Mutations in a minibinder against MraZ

The target is the transcriptional regulator MraZ from Desulfocurvibacter africanus: MFRGRSLRNIDAKGRLMIPPEFRDQVIAAAPEGKLVLTNYDEAISCYPLSAWEEIELKLSQLKNPPLKVRTFLRFFLGGAQEVTLDSQGRILVPPTLREYAGLDKELYLVGMGVKFEIWDKSRHDEQILSQVHEDCSEAIAATGIEVSL

The starting design is a 76-residue minibinder: GKAELDRQIDAVNAAQDRVDTRIFGLNRDIWELKAEGPTASNKRKIAADRRRIAGLERIMRRLVPIQRRLYDLAAQ

Predicted structure:
């Protein structure tokens, strides 16, 4: 379970130190330290290999999906790249994903349950923090889930 | 030199890891206290943990520019 937010830098080669708690969660789900990274929501979604394989299996069960869904699958599955934690707890973020997410220098790593996300800090502040005050209670209740926020 | 720069990078990376480890531990403590229920004692402990997290976040905001400068020097 990935929780919390961590501020980090990416180096000139595209290497990123994964926070200790996130490294522990990756190893717990994928003992070889393998992650799958892909483009999603203007950021990078990062799944331990086992969590990715569950998603990949479910998506493979779609029969004759319409063009819009096929376009998404080409983007989401086609953009997926496997990376491995090195001995120092770093990953190398692939150049195509860095370009998609607009990664510059400062990044947020954001825990999202079974995955974490890598955001360019400026993009995160513009797209996430600017909208955090909107009341989502009605939208959440429409899914049939009641929570006290 | 290069060896000194590498040592400084290792030191700042380790400092960030220590800060994040403490923040994650405090957030876990808060989550556990909330699961126990909203007693006055638990609310006070949660408030103390949140103040400590805020201080650690300020430390991280100071470490990040230092790390950036070291990374820039290493890339030359």

The site on MraZ includes a strand carrying S6, L7, R8 and N9, the loop that follows it, and the start of a helix around P20 to R23, along with M17, K105 and E106. The binder meets this mixed charged and nonpolar surface with two helices. On helix 1, binder D17 and D20 pair with target R8, while binder F24 and R28 face the area around target E21. On helix 2, binder M60, V64, Q67, R68 and Y71 run along the target from L7 to D11.

All structures and affinity changes described here are computational predictions, not measurements. Each variant is made from and compared with the working design, the best one so far, which at first is the starting design. Mutations are always in the binder.

1. D17N lowers predicted affinity. Binder D17, on helix 1, forms salt bridges with target R8 and R23 and rests against target P20. Asparagine keeps the packing and hydrogen-bonds to the same arginines, but it is neutral. The loss of a negative charge beside these positive side chains is the likely cost, and D17 stays.

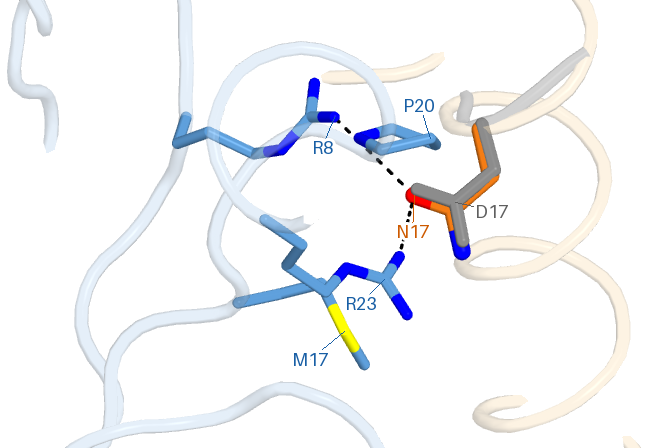
D17N with target R8, M17, P20 and R23, showing the old side chain in gray, the new one in orange and the target residues in blue. The close-ups each come from a single predicted structure, whose polar contacts are dashed; the description keeps to bonds found in a majority of the models.

2. With Q67N, predicted affinity rises. Binder Q67, on helix 2, hydrogen-bonds to the side chain and backbone of target N9, which the shorter asparagine hardly reaches. Contacts appear elsewhere, however: binder Q16 gains a backbone hydrogen bond with target R8 and a hydrogen bond to target N9, and binder R68 gains a salt bridge with target E106. These rearrangements may outweigh what the glutamine supplies. The Q67N variant becomes the working design.

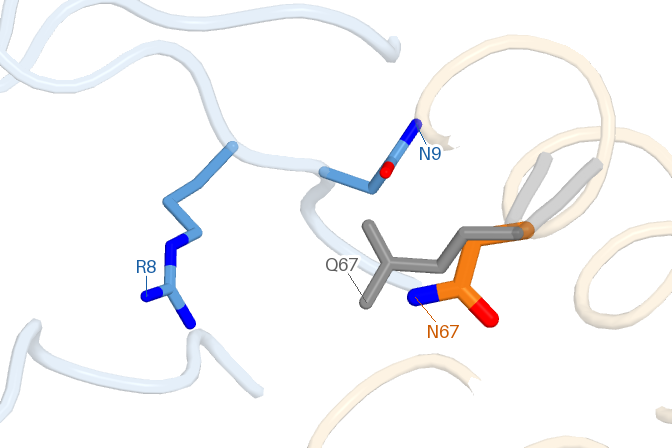
Q67N beside target R8 and N9.

3. N13D makes predicted affinity fall sharply and is dropped. Asparagine and aspartate both lie against target M17 from helix 1, so the contacts do not explain the result. One possibility is that a charged group pays more than a neutral amide for giving up water next to a nonpolar methionine.

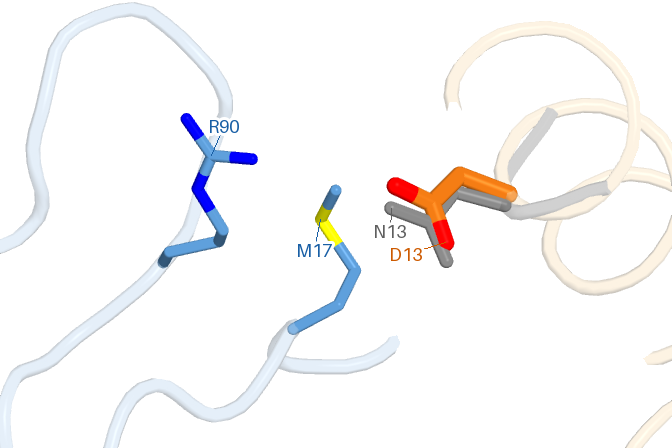
N13D with target M17 and R90.

4. D17N, now in the presence of Q67N, leaves predicted affinity about level. As before, salt bridges to target R8 and R23 become hydrogen bonds, and the contact with target P20 persists. The same local change is costly in variant 1, so the value of this charge seems to depend on the rest of the interface. The working design keeps D17.

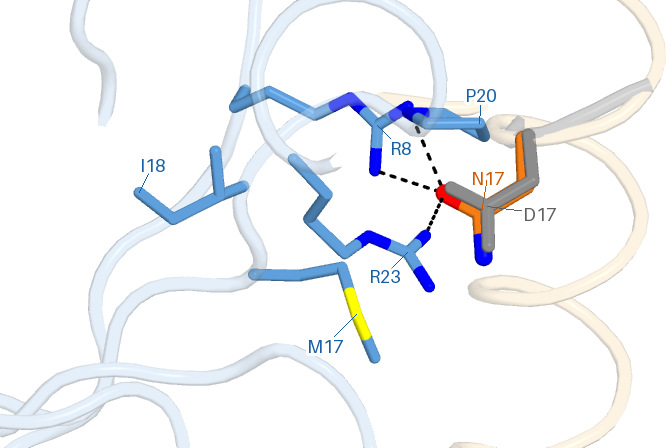
D17N among target R8, M17, I18, P20 and R23.

5. Predicted affinity falls with D72P. In the working design, binder D72 sits near the end of helix 2, where it lies against target K105 and forms a salt bridge with it. Proline makes no lasting contact with the target, although binder N67 now packs against target N9. The lost ion pair and proline's tendency to disrupt helices could each contribute. D72 is retained.

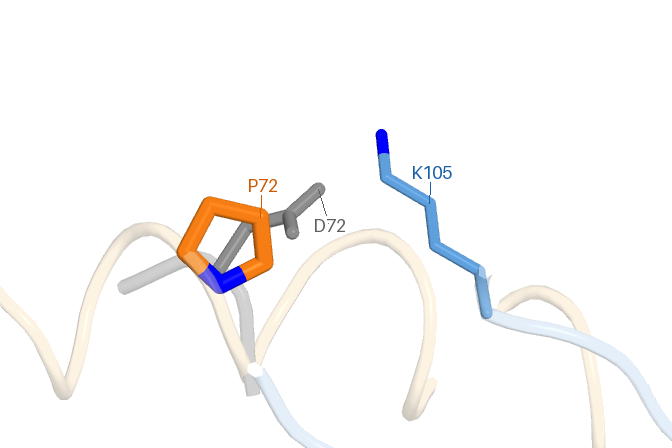
D72P and target K105.

6. F24E brings predicted affinity down. The ring of binder F24, on helix 1, lies across target P19, E21 and F22. Glutamate touches only E21 of that group and puts its own negative charge close to the target's. Reduced packing and charge repulsion are both plausible causes, and the mutation is not kept.

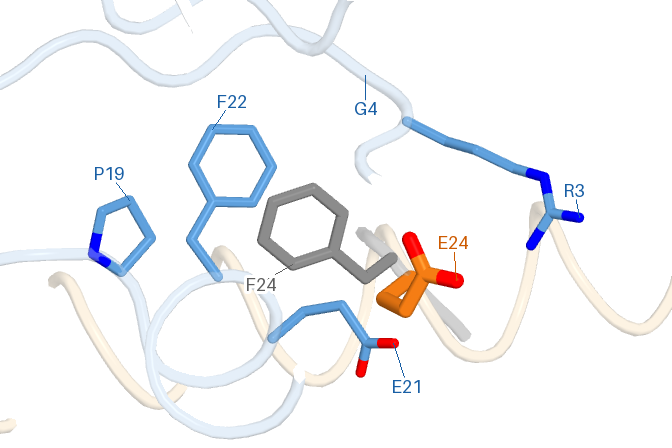
F24E with target P19, E21 and F22, along with R3 and G4.

7. Y71R causes a large fall in predicted affinity. Binder Y71, on helix 2, covers target N9, I10 and D11, where the strand runs into a loop. The arginine variant cannot be placed reliably on the target, so its contacts are unknown. A broad, flat ring may suit this surface better than a flexible charged chain, even with an aspartate nearby. Y71 stays.

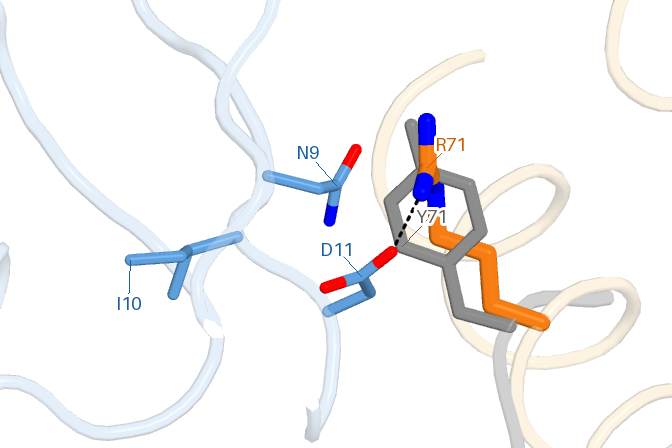
Y71R next to target N9, I10 and D11.

8. With Q16R, predicted affinity falls steeply. Binder Q16, on helix 1, packs against target R8 and makes the hydrogen bonds to target R8 and N9 that arrive with Q67N. No dependable binding arrangement emerges for the variant. A longer, positive side chain beside target R8 could be unfavorable, though this is an inference from the glutamine's surroundings. Q16 is kept.

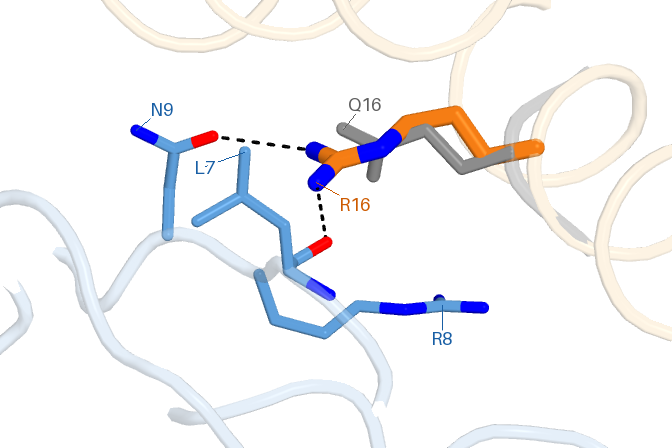
Q16R alongside target L7, R8 and N9.

9. R61Y has little effect on predicted affinity. Binder R61, on helix 2, only grazes target L7, and tyrosine finds no stable partner on the target. Binder F24 also loses its contact with target P19, at no evident net cost. Position 61 appears to contribute little directly, and the working design is unchanged.

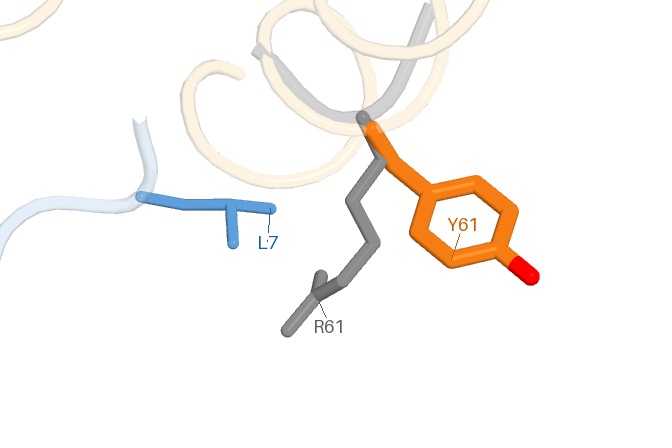
R61Y and target L7.

10. Predicted affinity falls a long way with V64W. Binder V64, on helix 2, fits against target L7 and E106 and has a backbone hydrogen bond with target N9. The tryptophan variant gives no trustworthy model of the complex. Its much larger side chain probably cannot fit where the helix comes this close to the target strand, and valine remains.

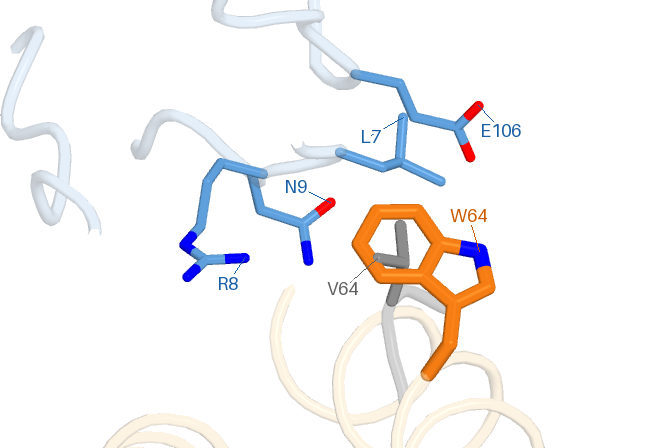
V64W among target L7, R8, N9 and E106.

11. R68K sharply lowers predicted affinity. In the working design, binder R68 on helix 2 lies against target K105, despite their like charges, and forms a salt bridge with target E106. Lysine keeps the K105 packing but lacks the bridge. Positive charge alone seems insufficient here, and arginine's reach and broad guanidinium group may be needed to engage the glutamate. R68 stays.

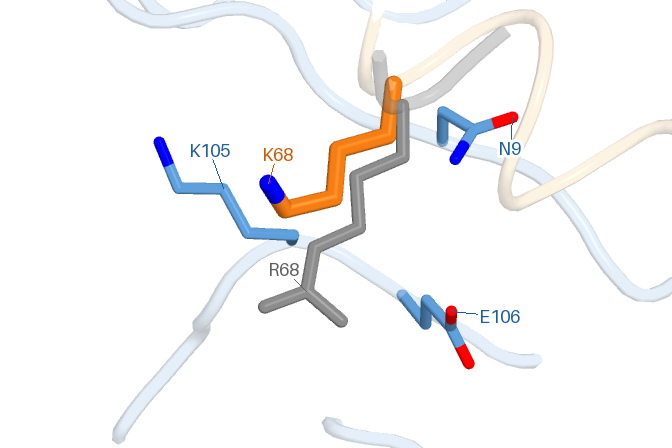
R68K with target N9, K105 and E106.

12. M60F produces a steep fall in predicted affinity and is discarded. Binder M60, on helix 2, makes only light contact with target L7 in the working design, whereas phenylalanine packs against target L7 and R8. Meanwhile, binder Q16 loses its hydrogen bonds to target R8 and N9, and binder F24 comes away from target P19. The rigid ring may gain its local contact at the expense of how helix 1 sits.

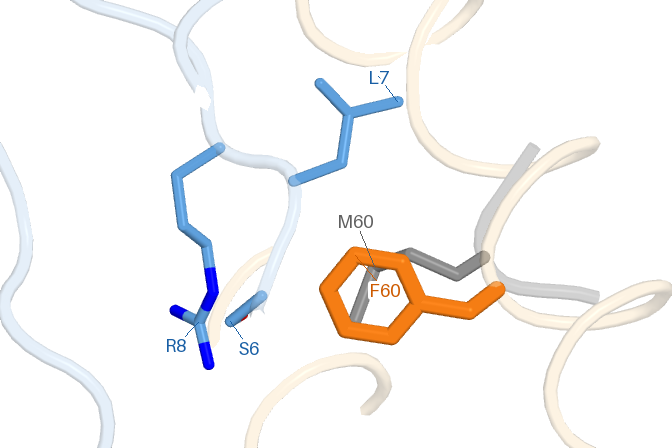
M60F beside target S6, L7 and R8.

13. With R61W, predicted affinity falls. The arginine's glancing contact with target L7 gives way to tryptophan packing against target K121, outside the main site. The contacts do not show why this is unfavorable. Since tyrosine is tolerated here, loss of the positive charge is unlikely to be the whole cause, and the larger ring may matter. The working design keeps R61.

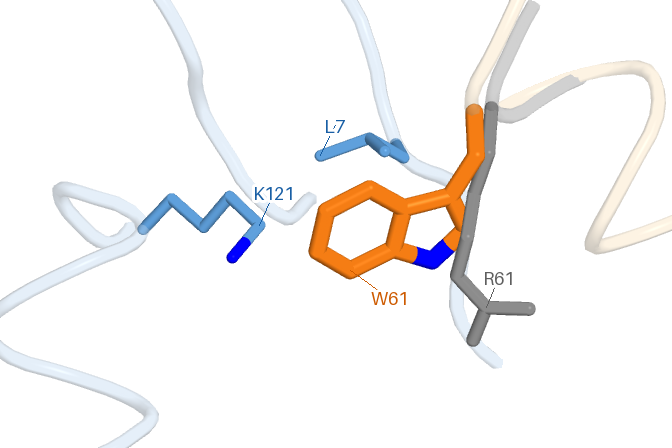
R61W with target L7 and K121.

14. Predicted affinity holds roughly steady with F24H. Histidine stays against target E21 but gives up the phenylalanine's contacts with target P19 and F22. Target E21 also changes partners, losing its salt bridge with binder R28 and gaining a hydrogen bond from binder T21. Set beside F24E, this suggests that reduced packing is tolerable when the replacement is a ring with no negative charge. The mutation is not carried forward.

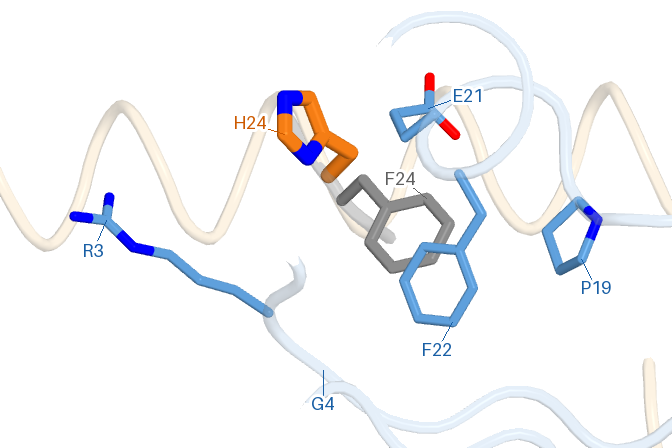
F24H with target P19, E21 and F22, along with R3 and G4.

15. Q16F reduces predicted affinity. Phenylalanine still lies against target R8, but the hydrogen bonds to target R8 and N9 disappear. Binder N67 picks up packing and a hydrogen bond at target N9, while binder R28 loses its salt bridge with target E21. Together with Q16R, this points to a preference for a neutral polar side chain of moderate size, and Q16 remains.

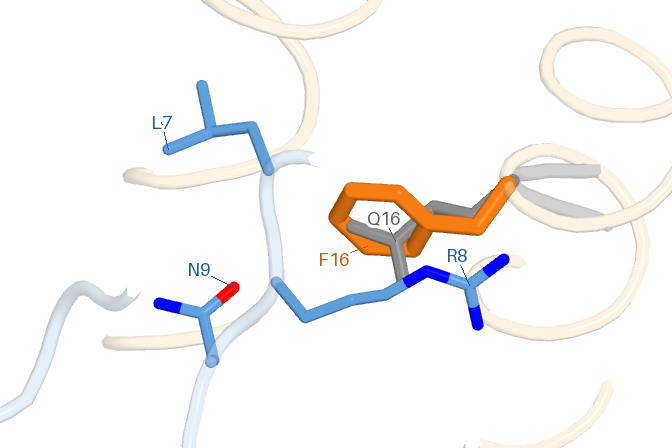
Q16F alongside target L7, R8 and N9.

16. Predicted affinity goes down with R28E. Binder R28, on helix 1, pairs with target E21, whereas glutamate has no persistent target contact. Binder T21 gains a hydrogen bond to target E21, and binder F24 loses touch with target P19. Because F24H loses the same salt bridge with little effect, the added negative charge near target E21 may matter more than the missing bridge. R28 is retained.

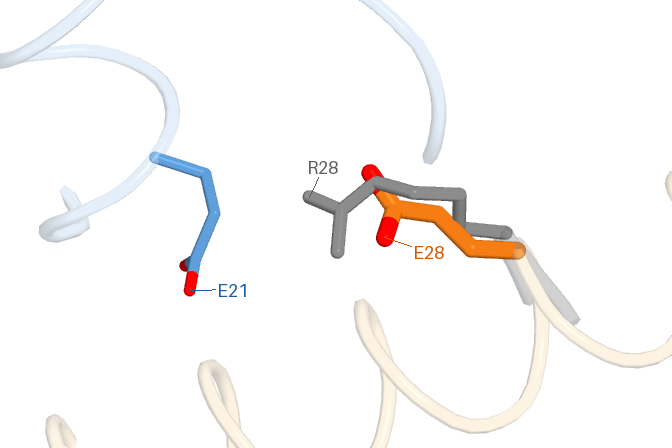
R28E and target E21.

17. D17W sends predicted affinity far down. The aspartate's salt bridges to target R8 and R23 are unavailable to tryptophan, and the variant's placement is too uncertain to assign new contacts. Neutral asparagine costs less or nothing at this position, so bulk is a likelier explanation for the size of the fall than lost charge alone. D17 stays.

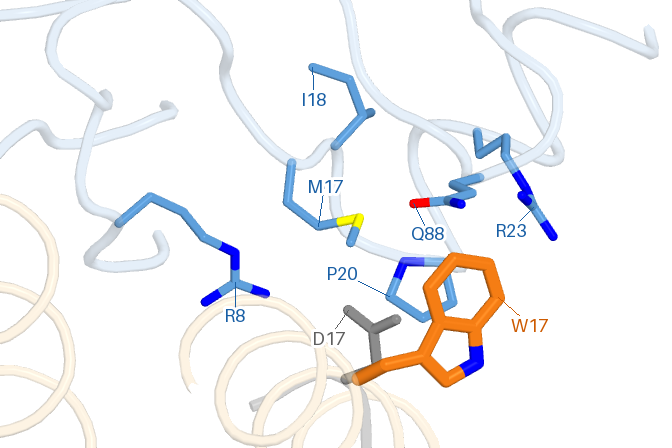
D17W among target R8, M17, I18, P20, R23 and Q88.

18. N67M raises predicted affinity. Where asparagine scarcely meets target N9, the longer, flexible methionine packs against it. Binder D20 also gains contact with target P19, binder M60 settles against target L7, and binder Q16 keeps its hydrogen bonds. A reading that fits glutamine, asparagine and methionine alike is that position 67 does better when it leaves hydrogen bonding at target N9 to binder Q16, and better still when it adds packing. This variant becomes the working design.

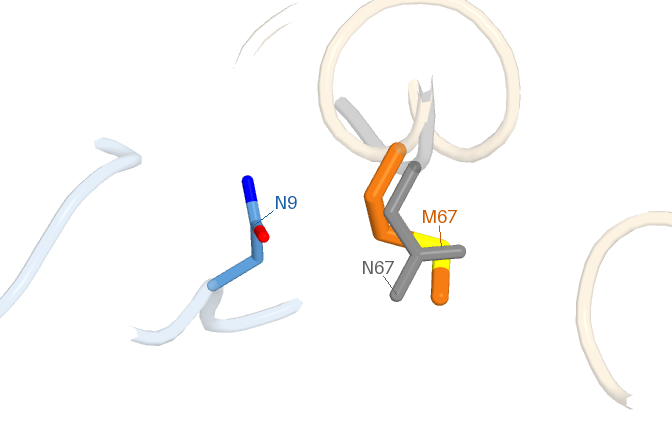
N67M beside target N9.

The best design overall is variant 18. It differs from the start only by Q67M, reached by way of asparagine, and its predicted affinity is much higher, with a confidently modelled interface.

Its sequence is: GKAELDRQIDAVNAAQDRVDTRIFGLNRDIWELKAEGPTASNKRKIAADRRRIAGLERIMRRLVPIMRRLYDLAAQ

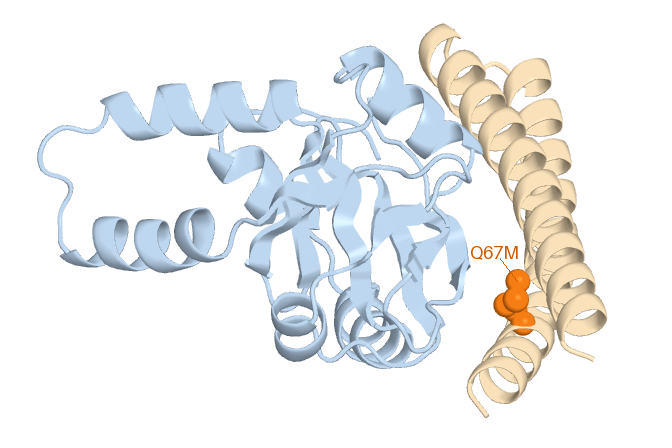
The whole final complex, with the target in pale blue, the binder in pale orange and the side chain that differs from the start, M67, as orange spheres.

The predictions favor a binder that fits closely along the target from L7 to D11. On binder helix 2, that means flexible methionines at 60 and 67 against target L7 and N9, a compact valine at 64, and a tyrosine at 71 over the start of the loop. Binder position 68 favors arginine over lysine for pairing with target E106, and aspartate at 72 complements target K105.

On binder helix 1, they favor neutral asparagine at 13 against target M17 and glutamine at 16 for hydrogen bonding to target R8 and N9. Position 17 suits a small polar residue facing target R8 and R23, with aspartate the safer choice. Position 24 takes a ring, either phenylalanine or histidine, and 28 prefers arginine to glutamate, although its salt bridge is not among the final contacts. In the final model, binder D20 also engages target S6, R8 and P19, and binder W31 lies against target R3, but neither position is tested by mutation.

The predictions disfavor large aromatic residues at binder positions 16, 17, 60 and 64, tryptophan at 61, negative charge at 13, 24 and 28, arginine at 16 and 71, and proline at 72. They favor added packing where it leaves the neighboring hydrogen bonds to the target strand intact.